# Minibinder mutations against hypoxanthine phosphoribosyltransferase

Target, hypoxanthine phosphoribosyltransferase from Cyclobacteriaceae: MSKKIHDKSFEIFLTKEEIESRVSSLGAQIKKDFERKDPVLLGVLKGCFVFMADLSRAIDLPVEVSFIRLQSYKGFLSTGKPQISLSIKEKLEGRDILIVEDIVDTGNSIYHLKKELEDLRPNSVSIVALLYKPDAFRFNYPIDYVGFEIPNKFVVGYGLDYDDLGRNLPDIYQVID

Starting minibinder, 77 residues: SEELSEEEMEALKELVKEMMKNLMMDMGMSEENAEEVAEDMVDFYAERGFDLRRIARKLDGPGGREALIRLLYIWLR

Structure prediction before any mutation:
Amino acid sequence: MSKKIHDKSFEIFLTKEEIESRVSSLGAQIKKDFERKDPVLLGVLKGCFVFMADLSRAIDLPVEVSFIRLQSYKGFLSTGKPQISLSIKEKLEGRDILIVEDIVDTGNSIYHLKKELEDLRPNSVSIVALLYKPDAFRFNYPIDYVGFEIPNKFVVGYGLDYDDLGRNLPDIYQVID
Amino acid sequence: SEELSEEEMEALKELVKEMMKNLMMDMGMSEENAEEVAEDMVDFYAERGFDLRRIARKLDGPGGREALIRLLYIWLR
């Protein structure tokens, strides 16, 4: 019933079956919206990898899948702001970009990613988040596709970790203590 | 928790904030930026039910820099 990871106890919040069903629904909607576009799915490492694997197959279109990572901590420490590395710039220019995130909490990383993408003159930029915390979100940009709106509580599983553990859990768990 | 008064929690938040700030400065961040980020991070983690005493022990221990980096990555989400 509950699962202990390090010092915290967690309980199942979203089952793998609930996640699978919602990801299938998101994929169908994205297919409809992107079938006449030029889609590139852009995953933000690290935790998105499970969601990207499932979503990209659920969309059922010929899509490109690419990943970026946030700039190293050295860049952040020198400026006080997240730095985004765009190692795939040529693949993104003029495309219909769908940013794929496992969770949008404060929204800081996506805010800065969107600013860096502007220079590439994409045809469009949309965001899909499996999990969204509306009460924690600090910006006003839209999240175009939302899997689940969740409370402002910590979660693990389905790619999300707590201090290196929990990423491989098939369900999403929510902290209870 | 039921173990901490409001006053004790505020003192713990201030302690953790100073620890984060000092680590960020030691790693090259300006004092102004470190203060701003540290304050926001402490509130972020407290709001989400993290045990700030455990965070403090990790920051004070031999892996403090790595602990800070992991906290930064979560905070940025």
């Amino acid at each position: 019933m509950s699962k202990k990871i390090h010092d915290k106890s967690f309980e199942i919040f979203l089952t793998k079956e609930e996640i699978e069903s919602r990801v299938s629904s998101l994929g169908a909607q994205i297919k409809k919206d992107f079938e006449r576009k030029d889609p590139v799915l852009l995953g933000v490492l690290k935790g998105c990898f499970v969601f990207m694997a499932d979503l990209s197959r659920a969309i059922d279109l010929p899509v490109e899948v690419s990943f970026i990572r946030l700039q190293s901590y050295k860049g952040f420490l020198s400026t006080g702001k997240p730095q985004i590395s765009l190692s795939i710039k040529e693949k993104l220019e003029g495309r219909d970009i769908l940013i794929v995130e496992d969770i949008v909490d404060t929204g800081n990383s996506i805010y800065h990613l969107k600013k860096e993408l502007e220079d590439l003159r994409p045809n469009s930029v949309s965001i899909v988040a499996l999990l969204y915390k509306p009460d924690a979100f600090r910006f006003n940009y839209p999240i175009d596709y939302v899997g689940f709106e969740i409370p402002n509580k910590f979660v693990v599983g389905y790619g999300l970790d707590y201090d290196d553990l929990g990423r491989n859990l098939p369900d999403i768990y929510q902290v209870i203590d | 928790s039921e173990e901490l008064s409001e006053e004790e929690m505020e003192a713990l938040k201030e302690l953790v904030k100073e620890m984060m700030k000092n680590l960020m400065m030691d790693m090259g961040m300006s004092e102004e930026n470190a203060e701003e980020v540290a304050e926001d991070m402490v509130d972020f983690y407290a709001e989400r039910g993290f045990d700030l005493r455990r965070i403090a022990r990790k920051l004070d221990g031999p892996g403090g820099r790595e602990a800070l980096i992991r906290l930064l990555y979560i905070w940025l989400r």

The target site consists mostly of loops. It includes acidic stretches at Glu101–Asp105 and Asp161–Asp164, the aromatic residues Phe154 and Tyr162, and a helical patch bearing Tyr73, Phe76 and Leu77.

All structures and binding changes here are computed from predicted interfaces, not measured. Each mutant is built from and compared with the incumbent, the best design so far. The first incumbent is the starting design, which cannot be placed reliably on the target.

## Gly49Arg + Leu72Tyr + Arg77Asn

The predicted effect is negative. Binder loop position 49 gains a charge, the C-terminal side chain loses one, and helix 4 gains an aromatic ring. Neither design docks convincingly, so contacts cannot explain the result.

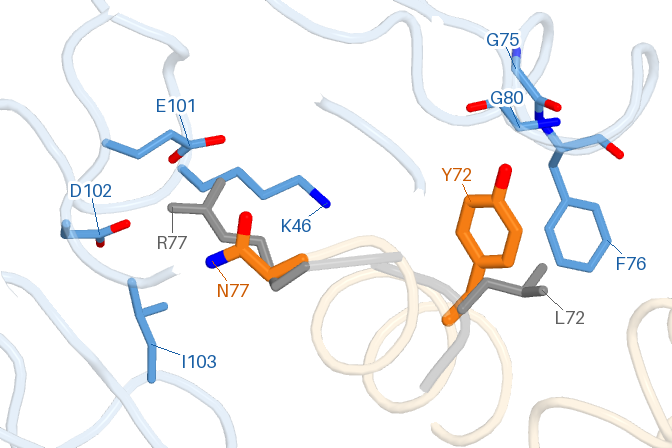
Arg77Asn and Leu72Tyr, old side chains in gray and new in orange, with target residues including Phe76, Glu101 and Asp102 in blue. These views use one predicted model apiece and draw its polar contacts as dashes; only those that persist from model to model count as bonds in the text.

## Phe44Tyr + Arg77Val

This mutant is expected to be a weaker binder. It adds a hydroxyl in helix 2 and replaces the terminal arginine with a small hydrophobe, and its placement remains uncertain. Both mutants so far remove binder Arg77, which may matter, but neither isolates that change.

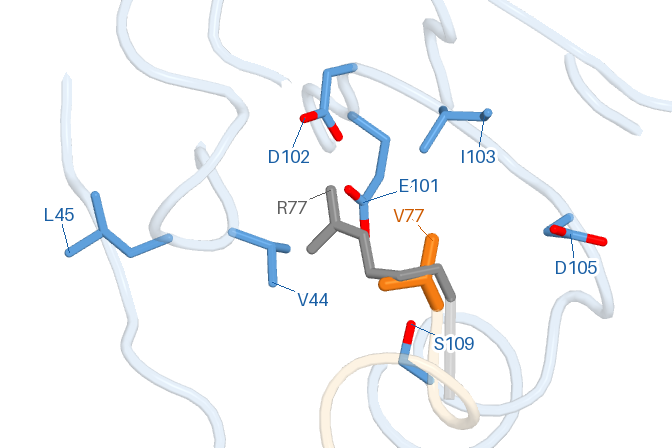
Arg77Val with target Glu101, Asp102, Ile103 and Asp105.

## Arg54Tyr + Ile74Arg

The modelled interface improves, and this mutant becomes the incumbent. A defined binding mode now appears. Binder Tyr54, in helix 3, rests against target His6, Asp7 and Tyr162. Binder Arg74, in helix 4, lies against target Phe154 and engages Asp161 through a salt bridge and a hydrogen bond to its backbone.

Arginine plausibly suits this aromatic and acidic surface because it combines a long stem with a positive tip, while tyrosine offers a broad packing face. Their separate contributions are unknown.

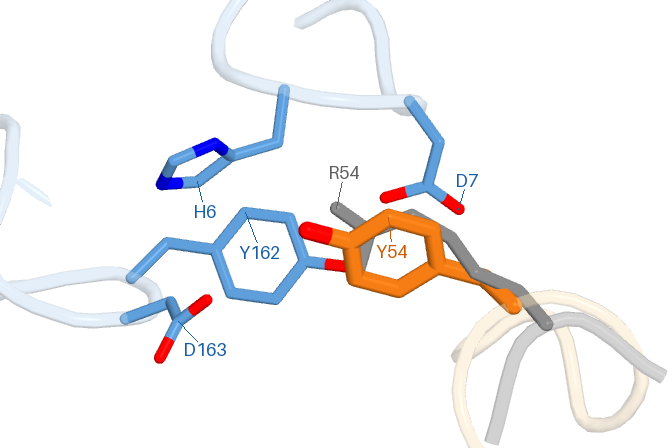
Arg54Tyr with target His6, Asp7, Tyr162 and Asp163.

## Arg48Asn + Lys58Arg + Ile69Gln

The modelled interaction gets weaker, and the binding mode becomes uncertain. In the incumbent, Arg48 of helix 2 forms a salt bridge with target Asp105, hydrogen-bonds to Asn152 and pairs backbones with Phe154. Binder Lys58 pairs with target Asp163, and binder Ile69 meets target Tyr73. Losing the charge at 48 or the nonpolar surface at 69 could explain the decline.

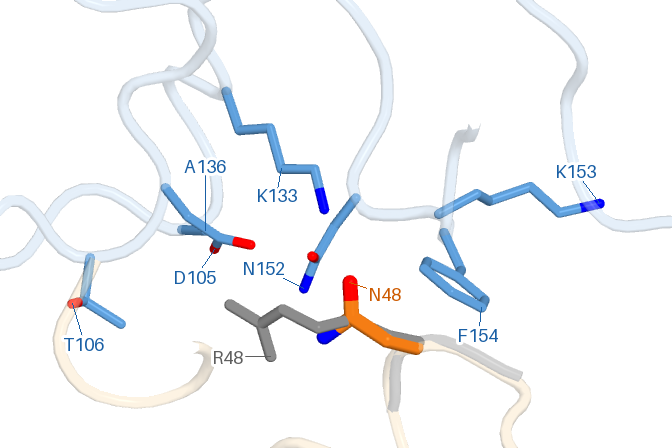
Arg48Asn, overlaid on the earlier design's pose, with target Asp105, Asn152 and Phe154.

## Arg48Ile + Ile69Glu

These mutations are expected to reduce affinity. Binder Lys58 is intact this time, yet reliable docking is again lost. Isoleucine cannot form a salt bridge with target Asp105, and glutamate puts a charge where a hydrocarbon met target Tyr73. Either could be responsible.

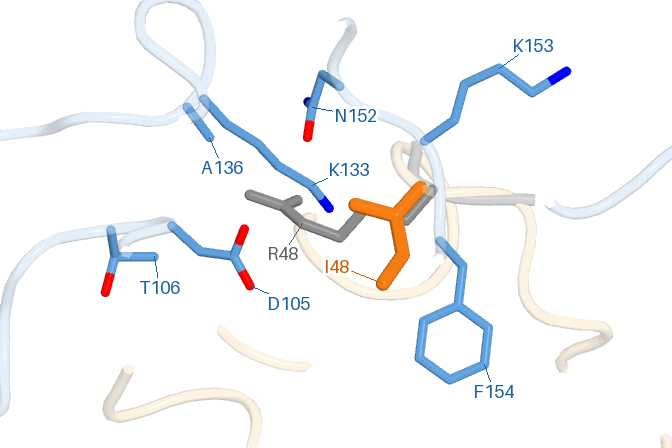
Arg48Ile with target Asp105, Lys133, Asn152 and Phe154.

## Met29Lys + Phe50Trp + Trp75Asn

The predicted effect is about neutral, so the incumbent stays. Binder Trp50 covers target Phe154 and Tyr162 as phenylalanine did. Loop residue 29 gives up packing against target Leu77 and only grazes Phe76. In helix 4, residue 75 trades contact with target Phe76 for a backbone hydrogen bond to Thr106. These positions may be tolerant, or gains and losses may cancel.

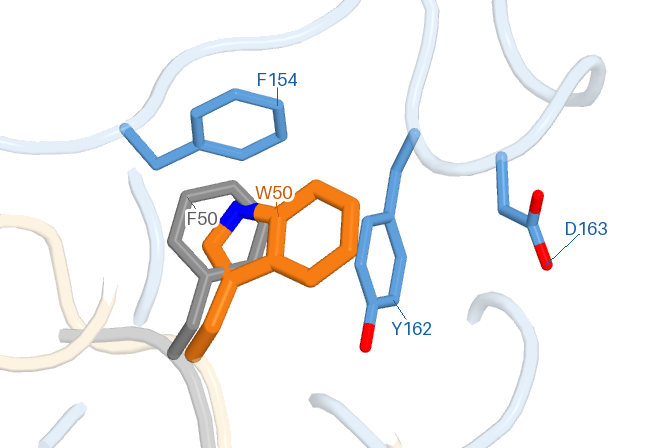
Phe50Trp with target Phe154, Tyr162 and Asp163.

## Asp40Tyr + Arg70His + Leu76Asn

The modelled interface deteriorates, with no dependable placement left. In the incumbent, Asp40 pairs with target Arg138, Arg70 pairs with target Asp163 and Asp164, and Leu76 leans on target Phe76. The mutations probably remove both charge complementarity and hydrophobic packing, so no single cause stands out.

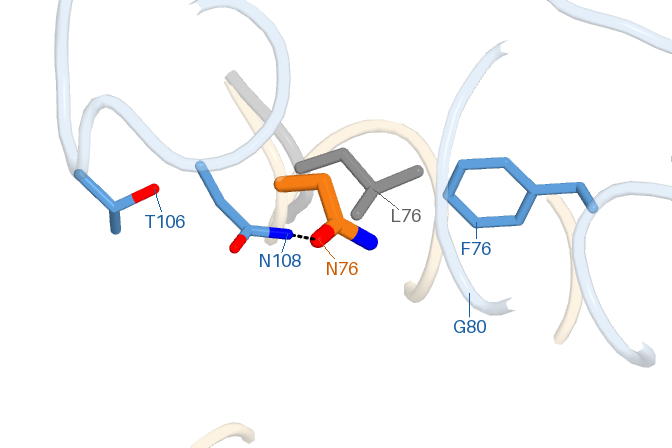
Leu76Asn with target Phe76, Thr106 and Asn108.

## Val37Lys + Trp75Tyr

Predicted binding is essentially unchanged, and neither mutation is kept. Binder Lys37 brushes target Gly80, whereas valine had no steady partner. Binder Tyr75 exchanges packing against target Phe76 for a backbone hydrogen bond to Thr106, and binder Met29 gains a backbone pairing with target Leu77. Tryptophan again appears replaceable at position 75.

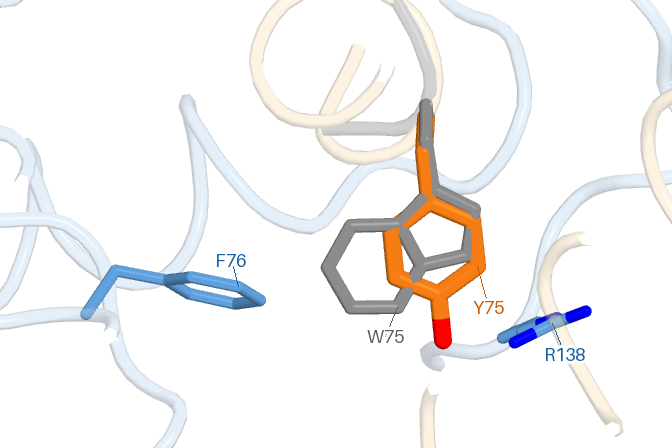
Trp75Tyr with target Phe76 and Arg138.

## Phe50Ile + Asp51Gln

The modelled interaction gets much stronger, making this loop mutant the incumbent. Binder Ile50 retains contact with target Phe154 and Tyr162. Binder Gln51 lies against target Lys8, whereas aspartate sat near the like-charged Asp7.

Nearby, binder Tyr45 gains packing against target Phe154, and binder Arg48 against target Lys153 and Phe154, although binder Arg74 loses its salt bridge to target Asp161. A smaller residue at 50 may let its neighbours settle closer, and relief of repulsion may also contribute.

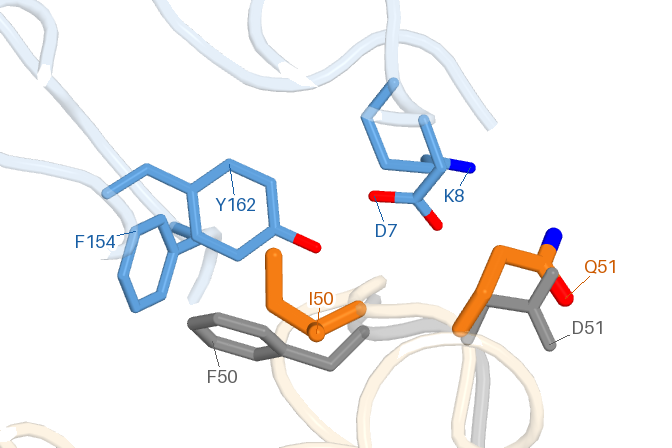
Phe50Ile and Asp51Gln with target Asp7, Lys8, Phe154 and Tyr162.

## Arg48Ile + Leu72Ile

This mutant is expected to be a far weaker binder, and it has no settled position on the target. Binder Leu72 had rested against target Phe76, a fit that different branching could disturb. The likelier cause is the removal of binder Arg48, with its polar bonds to target Asp105 and Asn152 and its packing along Asn152–Phe154.

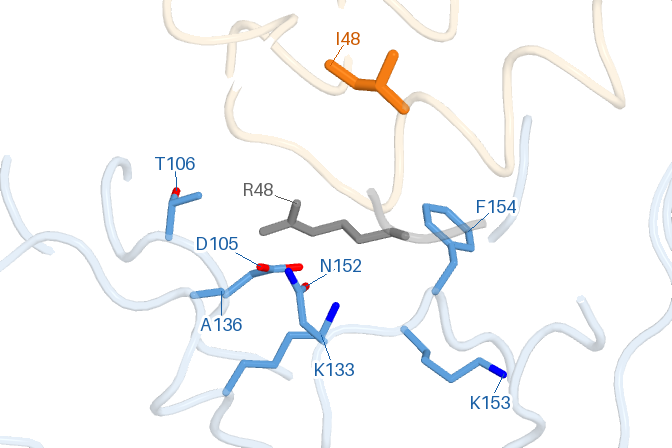
Arg48Ile, superimposed on the earlier design's pose, with target Asp105, Asn152, Lys153 and Phe154.

## Arg48Ile + Ile69Glu on the Ile50 background

The predicted effect is strongly negative. As before, this pair leaves the binding mode unresolved, removing side chains that engaged target Asp105 and Tyr73. The altered binder loop at 50 and 51 apparently cannot compensate.

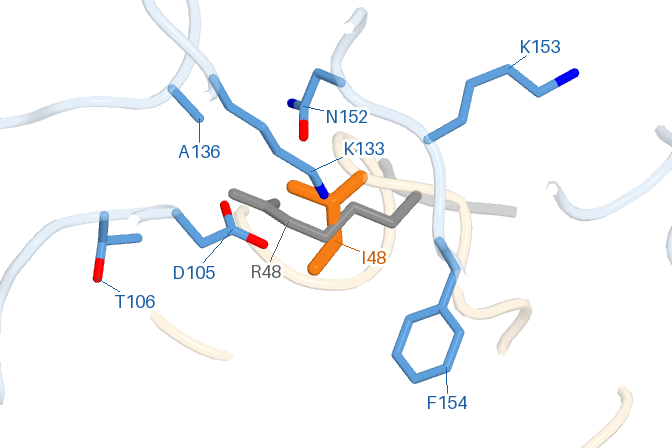
Arg48Ile, laid onto the earlier design's pose, with target Asp105, Lys133 and Asn152.

## Gln51Asp + Arg65Glu + Arg70Lys

This combination is expected to enhance affinity greatly and becomes the incumbent. Binder Lys70 keeps arginine's salt bridge to target Asp163 and its packing against Asp164, and adds a salt bridge to Asp164. Binder residue 65, also in helix 4, has no steady target contact before or after.

Binder Asp51 gives up contact with target Lys8 and returns to the vicinity of Asp7, so glutamine is not essential there. Lysine may fit the acidic pair better, but arginine reached both aspartates in an earlier incumbent, and the contacts only partly explain so large a gain.

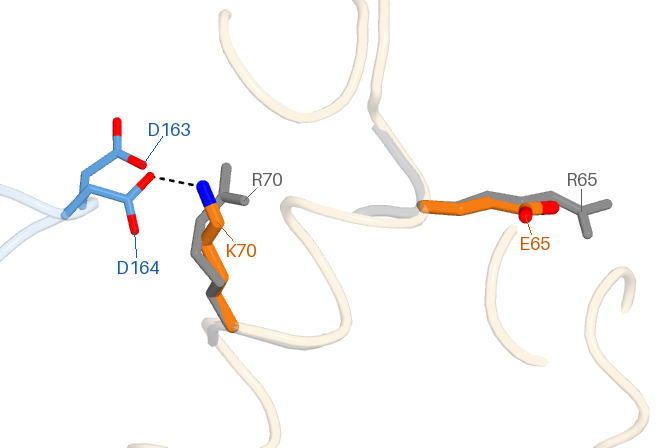
Arg70Lys and Arg65Glu with target Asp163 and Asp164.

## Met29Phe + Tyr73Glu

The modelled interaction holds roughly level, and the incumbent is retained. Binder Phe29 keeps contact with target Leu77 and adds Phe76, while binder Met27 loses its hold on that leucine. Binder residue 73 surrenders hydrogen bonds to the backbone of target Leu45 and Lys46 and merely skims Leu70 and Ser72. New aromatic packing may offset these losses.

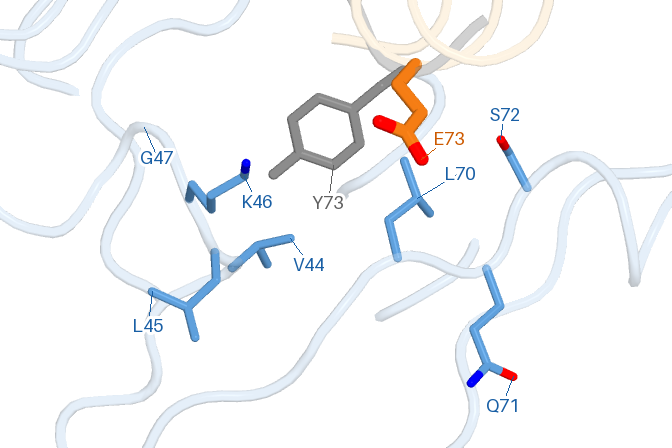
Binder Tyr73Glu with target Leu45, Lys46, Leu70 and Ser72.

## Ile50Lys + Lys70Glu

The modelled interface deteriorates sharply, and no trustworthy docking remains. Lysine brings a charge to the position that nestled against target Phe154 and Tyr162. Glutamate reverses the charge that faced target Asp163 and Asp164. Both look unfavorable, though their effects cannot be separated.

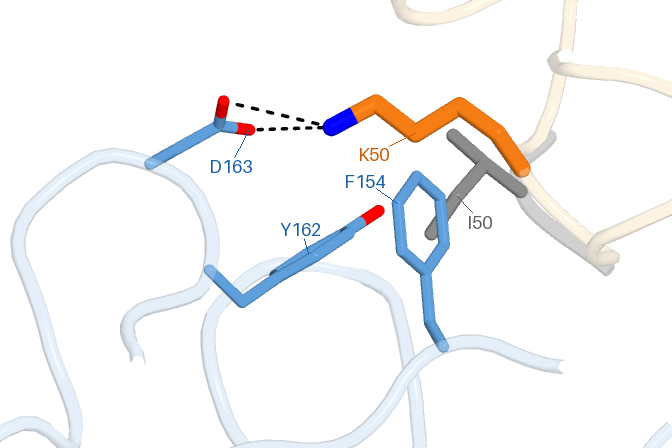
Ile50Lys with target Phe154, Tyr162 and Asp163.

## Arg48Met + Arg74Glu

The modelled interaction gets much weaker. Binder Met48 preserves packing along target Asn152–Phe154 and the backbone pairing, but loses the Asp105 salt bridge and Asn152 hydrogen bond. Binder Glu74 still touches target Phe154, but loses hydrogen bonds to the Val155 and Asp161 backbones and sits near the like-charged Asp105.

Binder Tyr45 and Lys70 also lose packing against target Phe154 and Asp164, respectively. Because packing survives at both mutated positions, charge and hydrogen bonding probably matter at one or both.

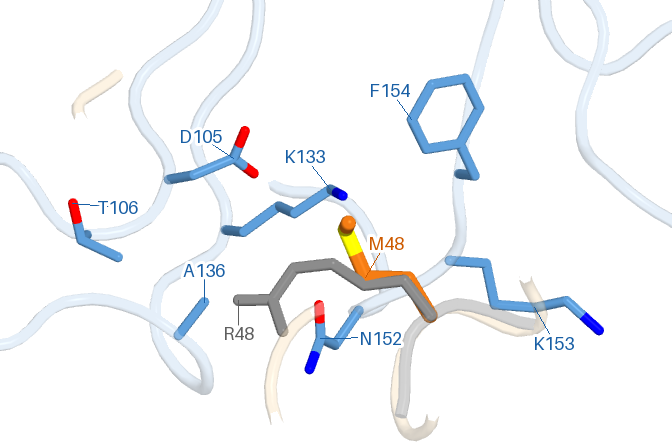
Arg48Met with target Asp105, Asn152, Lys153 and Phe154.

## The resulting design

The best design overall is the Gln51Asp + Arg65Glu + Arg70Lys mutant, predicted to bind far more strongly than the start, with a confidently modelled interface. Relative to the start it carries Phe50Ile + Arg54Tyr + Arg65Glu + Arg70Lys + Ile74Arg.

Final sequence: SEELSEEEMEALKELVKEMMKNLMMDMGMSEENAEEVAEDMVDFYAERGIDLRYIARKLDGPGGEEALIKLLYRWLR

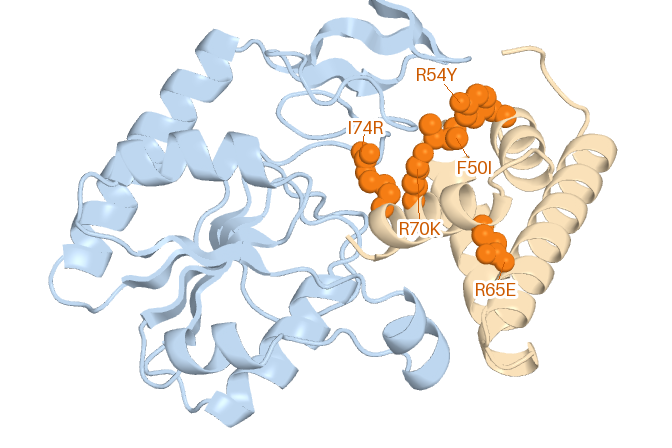
The whole final complex, target in pale blue and binder in pale orange, with side chains that differ from the start as orange spheres.

## What this target wants from a binder

The predictions favor positive side chains facing the target's acidic loops: binder Arg48 at Asp105, Lys70 at Asp163 and Asp164, and Arg74 at the Val155 and Asp161 backbones. Binder Lys58 and Arg77 extend this pattern, the former at target Asp163 and the latter at Glu101 and Asp102.

They also favor uncharged packing around target Phe154 and Tyr162, supplied by a hydrophobe such as isoleucine at binder position 50 and tyrosines at 45 and 54. Binder Ile69 and Leu76 provide nonpolar partners for target Tyr73 and Phe76. Binder positions 29, 37, 51, 73 and 75 appear more permissive.

Because mutations always come in groups, these preferences are inferences. The predictions argue most clearly against replacing binder Arg48, placing acids at 70 or 74, or putting charged side chains at the packing positions 50 and 69.